Side-chain swaps in a nanobody designed against ribosomal protein L31e

The target is L31e from Thermoprotei, a protein of the large (50S) ribosomal subunit. The site consists mainly of β-strands, together with the loop at the amino terminus, and offers backbone, hydrophobic and charged groups.

Target sequence: MSGEIKVWRSKIAPTTRGAIFRAKRWFYATFFSKAPEDKREASKRNWTQLARKLVEETNKEGVSDKGGRVIIYYKDEDGVFTPIRAEVEVYVLEPIKTITVPFTEGSETSENISEVEAEIEEE

Starting nanobody: EVQLVESGGGLVQPGGSLRLSCAASGFTFSESDMSWVRQAPGKGLEWVSYIRAKGKLKNYADSVKGRFTISRDNSKNTLYLQMNSLRAEDTASYYCARIPEENNGKVVWGQGTLVTVSS

Predicted complex (target, then binder):
């Protein structure tokens, strides 16, 4: 059995190009910003090859502007990013409804902003 | 603890069929994406098929399309691989894999079940 394989997924993005960009940000944050020079350069070569293939294949399939998610299976080989496989899920995104939230400026009582913001978390 | 136990492998002639099973425990099976992965002797891993937790999204390696069918039974926490029209090239250890929901999580495998396709 091969060594330890890990997986990273983007959220569904409005375009597959945007999903690839999110993968780029994850790669640089995880394998580049804190790595020794030789490991970061090896990882960057591997990332660049993967990214080129992702862009080329989504262009070839005509889905660059479709909704999508990138899924990367990889190994961390002593700090070097080694991709094993990637998948691009492609979606047609359609609006379901619009929720209207009126805003009326109030002058009374403080709000518990901490509790509200705690419910709003970025993934 | 996540546990995956594959079964159903064996010796079969070319053109034959086998059905592999994978009994899963230690995680919420119905919410996990699952895969079958194989490794032929002396070769690297090949992803054979995957099935998303939502049940309808499946995919297959080109080498097995039309011959293999992945399925799951969430009530039994069991993943299946129906293998038809087997070829010598399908000889490999077959592993059930649980794909984590959390990012940067580990793919977990079972011990594998050996499929040998030989005249």
């Amino acid at each position: 059995m091969s060594g330890e394989i890990k997986v990273w997924r983007s959220k569904i993005a409005p375009t597959t190009r945007g999903a690839i960009f999110r993968a780029k940000r994850w790669f640089y944050a995880t394998f580049f910003s804190k790595a020794p020079e030789d490991k970061r350069e090896a990882s960057k070569r591997n990332w660049t090859q993967l990214a080129r293939k992702l862009v080329e294949e989504t262009n070839k399939e005509g889905v660059s502007d479709k909704g999508g998610r990138v899924i990367i299976y990889y190994k961390d080989e002593d700090g070097v990013f080694t991709p094993i496989r990637a998948e691009v899920e492609v979606y047609v995104l359609e609006p379901i409804k619009t929720i209207t939230v009126p805003f009326t400026e109030g002058s009374e009582t403080s709000e518990n902003i901490s509790e509200v913001e705690a419910e709003i978390e970025e993934e | 603890e996540v546990q995956l136990v594959e079964s159903g492998g064996g010796l079969v002639q070319p053109g034959g069929s086998l059905r592999l099973s994978c009994a899963a425990s230690g995680f919420t099976f119905s919410e996990s994406d699952m895969s079958w992965v194989r490794q032929a002797p002396g070769k690297g891993l090949e992803w054979v098929s995957y099935i998303r937790a939502k049940g309808k999204l499946k995919n297959y390696a080109d080498s097995v399309k039309g011959r293999f069918t992945i399925s799951r039974d969430n009530s039994k926490n069991t993943l299946y691989l129906q293998m038809n029209s087997l070829r010598a090239e399908d000889t490999a250890s077959y592993y059930c894999a649980r794909i984590p929901e959390e990012n940067n999580g580990k793919v977990v495998w079972g011990q594998g079940t050996l499929v040998t396709v030989s005249s």

All structures and outcomes here are computed predictions, and none has been confirmed by experiment. Numbering is sequential along each chain, not by an antibody scheme. Every swap is made in the nanobody, and each mutant is compared with the parent sequence, the best design up to that point.

In the starting model, CDR3 runs along a target strand: Pro100, Asn104, Gly105 and Val107 use their backbones to hydrogen bond with target Ile5, Val7 and Arg9. Nanobody Ile99 rests against target Val7 and Tyr73, and Asn103 against target Trp8 and Arg9. Salt bridges join nanobody Asp33 to target Arg9, Arg52 to target Glu87 and Glu89, and Lys106 to target Glu4. Framework residues Trp47, Tyr95 and Trp109 add further packing.

1. Asp33Ser + Gly105Leu scores far below the parent sequence. Asp33 in CDR1 previously paired with target Arg9, and Gly105 shared a backbone hydrogen bond with target Val7. The mutant cannot be placed reliably, so lost charge pairing and added bulk both remain possible causes.

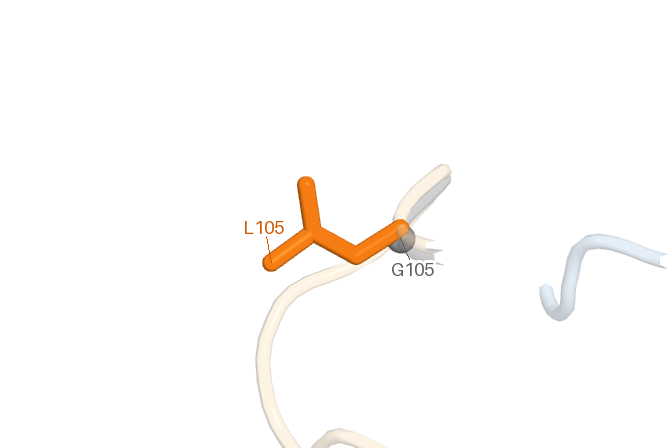
Gly105Leu, with the old side chain gray and the new one orange; target residues, blue in the close-ups, are too distant to appear here. Throughout, dashed lines are the polar contacts of just the one model drawn; the text goes by what most predictions agree on, which may be fewer bonds.

2. Tyr50Ser + Asn103His is predicted to impair binding greatly. Tyr50 in CDR2 lies against target Glu87, which serine hardly reaches. His103 contacts and hydrogen bonds to target Trp8, but lacks asparagine's packing against target Arg9 and its bond to that residue's backbone. Nanobody Val107 also loses target Tyr73. Either swap could be responsible.

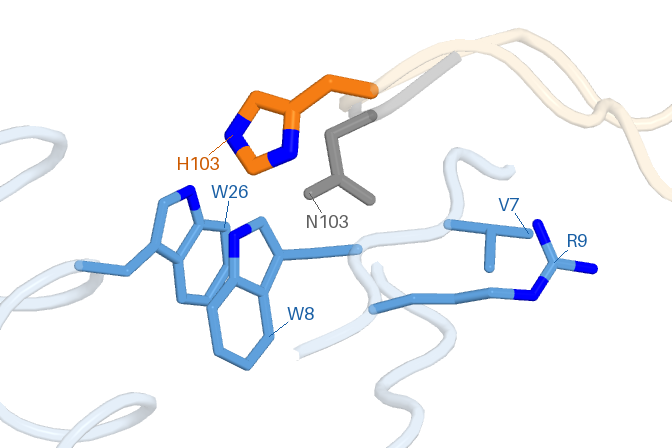
Asn103His with target Val7, Trp8, Arg9 and Trp26.

3. Ile99Val + Asn104Tyr is far inferior by the score, and no dependable pose emerges. Valine shortens the side chain that covered target Val7 and Tyr73, while tyrosine replaces an amide bonded to target Trp26 and Tyr74. Thinner packing or crowding by the ring may disturb CDR3.

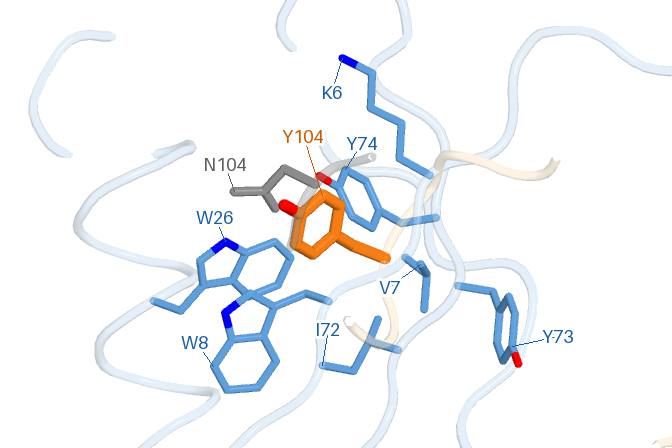
Asn104Tyr laid onto the parent sequence's pose, with target residues including Val7, Trp8, Trp26 and Tyr74.

4. Gly55Asn + Asn104Gly scores above the parent sequence. Asn55 in CDR2 gains a hydrogen bond to target Tyr91, where glycine had no stable contact. Gly104 gives up the bonds to target Trp26 and Tyr74 but keeps its backbone bond to target Val7, and nanobody Val107 loses target Tyr73. The amide at 104 thus appears dispensable, although the gain cannot be assigned to one swap. Both are carried forward.

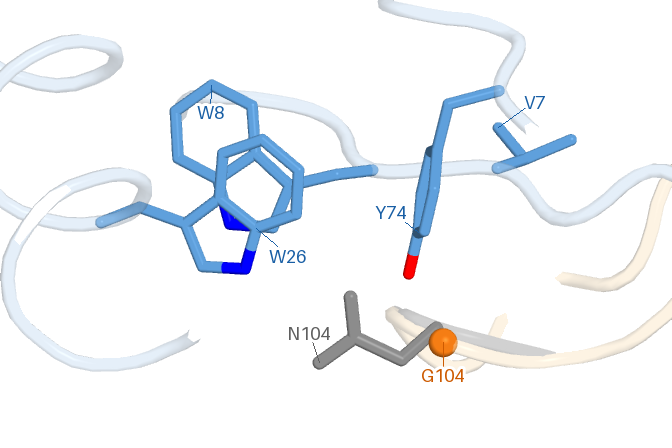
Asn104Gly with target Val7, Trp8, Trp26 and Tyr74.

5. Lys58Ile + Val107Ile is expected to enhance affinity. Ile107 retains the backbone bond and packing with target Ile5 and, one carbon larger, restores contact with target Tyr73. Position 58 has no lasting contact before or after, but nearby Asn55 now hydrogen bonds to target Glu89, and Leu57 leans on the same glutamate. Fuller hydrophobic packing and a resettled CDR2 may both contribute. This mutant becomes the parent sequence.

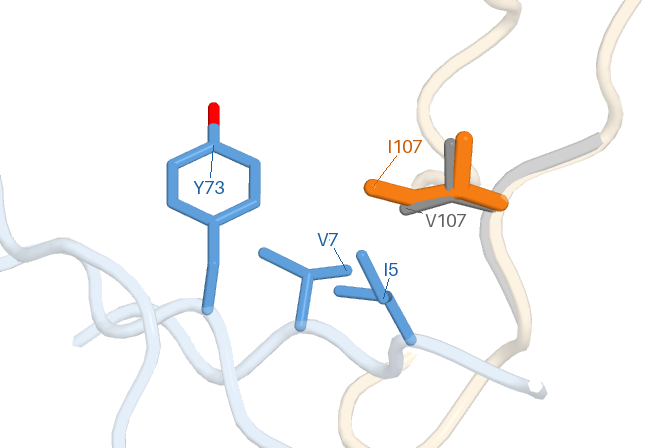
Val107Ile with target Ile5, Val7 and Tyr73.

6. Tyr50Ala + Ile107Arg is expected to reduce affinity sharply. Arg107 keeps its hold on target Ile5 but leaves target Tyr73 and brings a positive charge near target Arg85, probably a poor exchange for hydrophobic packing. Ala50 no longer reaches target Glu87, which bonds to nanobody Asn59 instead. Also lost are the contact of Tyr95 with target Met1 and a bond from the Glu101 backbone to target Arg9.

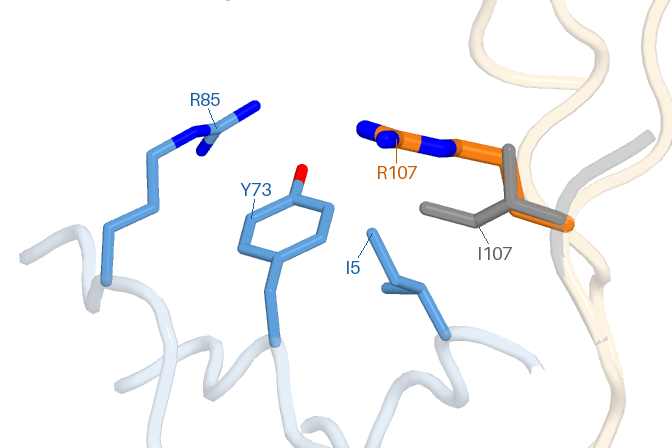
Ile107Arg with target Ile5, Tyr73 and Arg85.

7. Leu57Lys + Asn103Glu falls far below the parent sequence in score. The swaps replace a leucine that lay against target Glu89 and a neutral amide bonded to the backbone of target Arg9. Charged groups may fit these places poorly, but the mutant's position is too uncertain to tell.

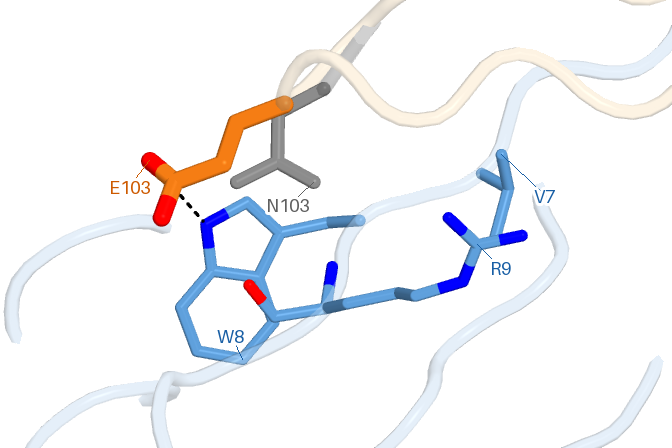
Asn103Glu with target Val7, Trp8 and Arg9.

8. Ile99Leu + Pro100Lys + Glu102Asp is predicted to impair binding severely. In the parent sequence, Ile99 and Pro100 both cover target Val7, which Glu102 only grazes. No trustworthy complex is obtained; altered branching at 99 or the loss of proline's rigidity could unsettle the loop.

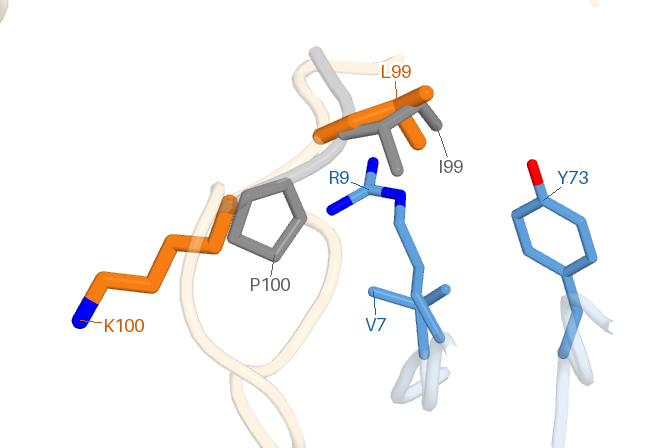
Ile99Leu and Pro100Lys with target Val7, Arg9 and Tyr73.

9. Leu57Val + Glu101Leu + Gly104Lys is markedly inferior by the score. Leu101 and Lys104 preserve the backbone bonds to target Arg9 and Val7. The visible losses lie in CDR2: the shorter Val57 leaves target Glu89, and Asn55 loses its bonds to target Glu89 and Tyr91. This suggests a cost at 57 without clearing the other swaps.

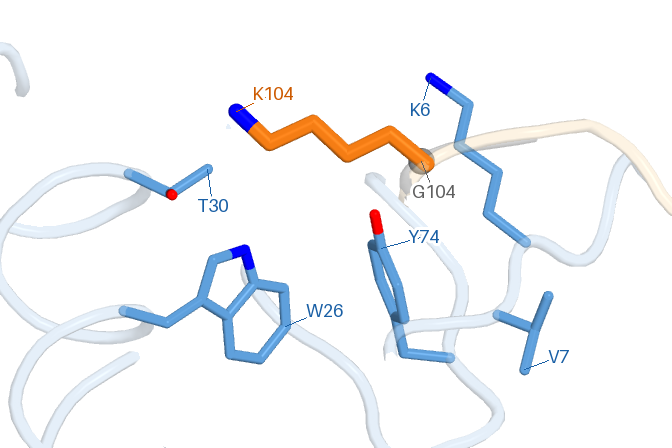
Gly104Lys with target Lys6, Val7, Trp26, Thr30 and Tyr74.

10. Tyr50Ile + Asn55Phe scores about level with the parent sequence, which is retained. Ile50 only brushes target Tyr73, Arg85 and Glu87, and Phe55 trades the hydrogen bonds to target Glu89 and Tyr91 for a faint touch on the latter. The contacts do not explain why these losses cost so little.

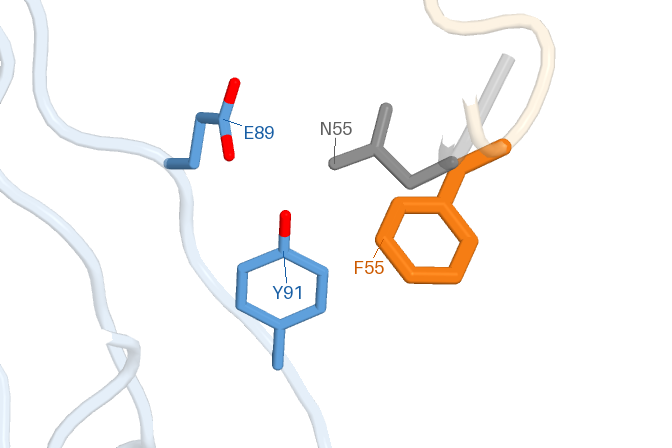
Asn55Phe with target Glu89 and Tyr91.

11. Tyr50Asp + Ala53Gly + Lys106Ser is superior by the score. Ser106 stays against target Glu4, with a hydrogen bond replacing the salt bridge, and neighboring Ile107 gains packing with target Val7. Position 53 has no steady contact in either form, while Asp50 sits near the like charge of target Glu87. A closer CDR3 fit may outweigh that repulsion, though no swap is isolated. All three enter the parent sequence.

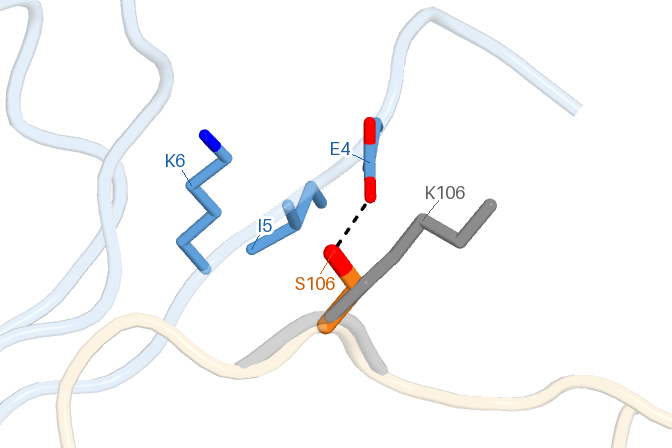
Lys106Ser with target Glu4, Ile5 and Lys6.

12. Arg52Lys + Asn55Lys + Asn103Met is expected to reduce affinity greatly. Lys52 keeps the salt bridges to target Glu87 and Glu89 but approaches the positive target Arg9. Lys55 rests on target Tyr91 without asparagine's hydrogen bonds. Met103 retains target Trp8 but loses target Arg9, as does the Glu101 backbone. Disruption around this target arginine is a plausible cause, consistent with the earlier mutants at 103.

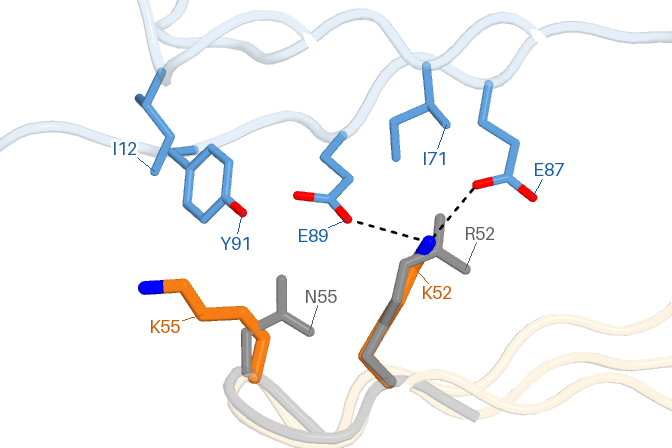
Arg52Lys and Asn55Lys with target Ile12, Ile71, Glu87, Glu89 and Tyr91.

13. Asn55Ala + Ile99Phe scores below the parent sequence. Phe99 keeps target Val7 and Tyr73 and extends to target Arg9, which loses its bond to the nanobody's Glu101 backbone. Ala55 forfeits the bonds to target Glu89 and Tyr91. Because mutant 10 tolerates that loss, the bulky ring at 99 may be the larger problem.

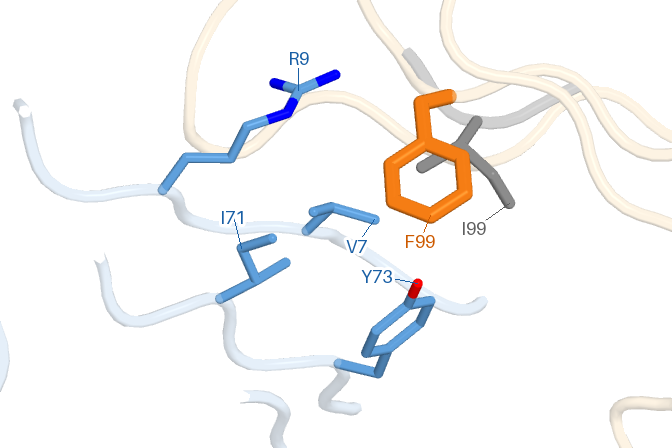
Ile99Phe with target Val7, Arg9, Ile71 and Tyr73.

14. Arg52Gln + Ser106Asp is predicted to impair binding strongly. Neutral Gln52 offers only a hydrogen bond to target Glu89 in place of the salt bridges, and Asp106 turns from target Glu4 to pair with target Lys6. Nanobody Asn55 and Glu101 also lose their hydrogen bonds. Removing the positive charge that faces the target's glutamates probably contributes.

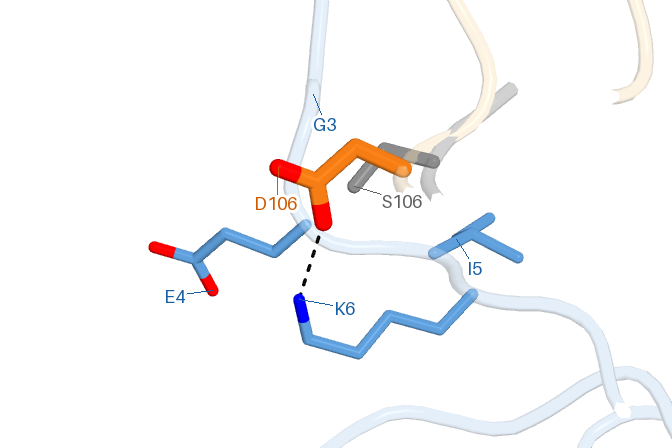
Ser106Asp with target Gly3, Glu4, Ile5 and Lys6.

15. Glu101Tyr + Gly105Asn is essentially equivalent by the score and is not carried forward. Tyr101 keeps the backbone bond to target Arg9, and Asn105 that to target Val7. Both positions act through the main chain, which may explain why these side chains are tolerated.

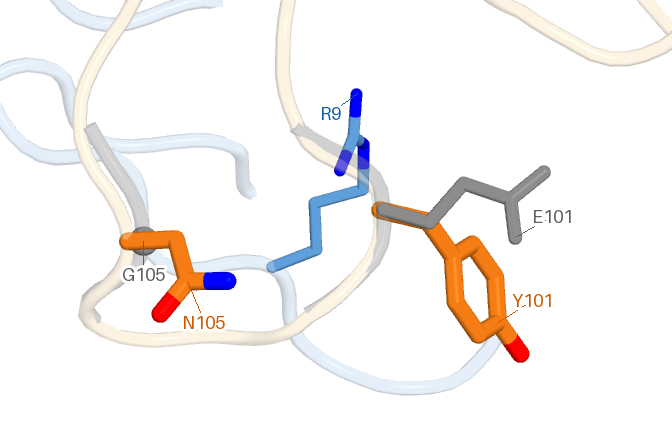
Gly105Asn and Glu101Tyr with target Arg9.

The best design overall is mutant 11, which carries Tyr50Asp + Ala53Gly + Gly55Asn + Lys58Ile + Asn104Gly + Lys106Ser + Val107Ile. It scores far above the starting nanobody, and its interface is predicted with confidence.

Final nanobody: EVQLVESGGGLVQPGGSLRLSCAASGFTFSESDMSWVRQAPGKGLEWVSDIRGKNKLINYADSVKGRFTISRDNSKNTLYLQMNSLRAEDTASYYCARIPEENGGSIVWGQGTLVTVSS

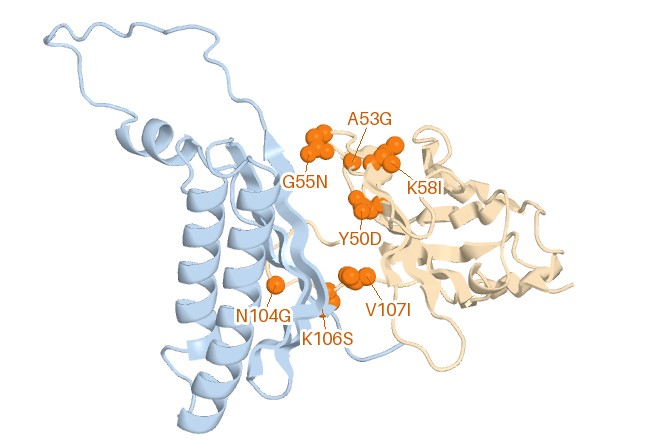
The whole final complex, with the target pale blue, the nanobody pale orange and the side chains that differ from the start as orange spheres.

Because the swaps come in groups, preferences at single positions are inferences. The predictions favor a CDR3 whose backbone pairs with the target strand from Ile5 to Arg9, with isoleucines at 99 and 107 covering the hydrophobic patch of target Ile5, Val7 and Tyr73. They also favor Pro100, an asparagine at 103 that bonds to the backbone of target Arg9, and small neutral residues at 104 and 106. Elsewhere in the nanobody, they favor keeping Arg52 opposite target Glu87 and Glu89, Leu57 against target Glu89, and Asp33 opposite target Arg9. Asn55 adds hydrogen bonds but seems replaceable, and positions 50, 101 and 105 accept some variation. The predictions argue against a positive charge at 107 near target Arg85, large side chains at 104, and replacement of nanobody Arg52, Ile99 or Asn103.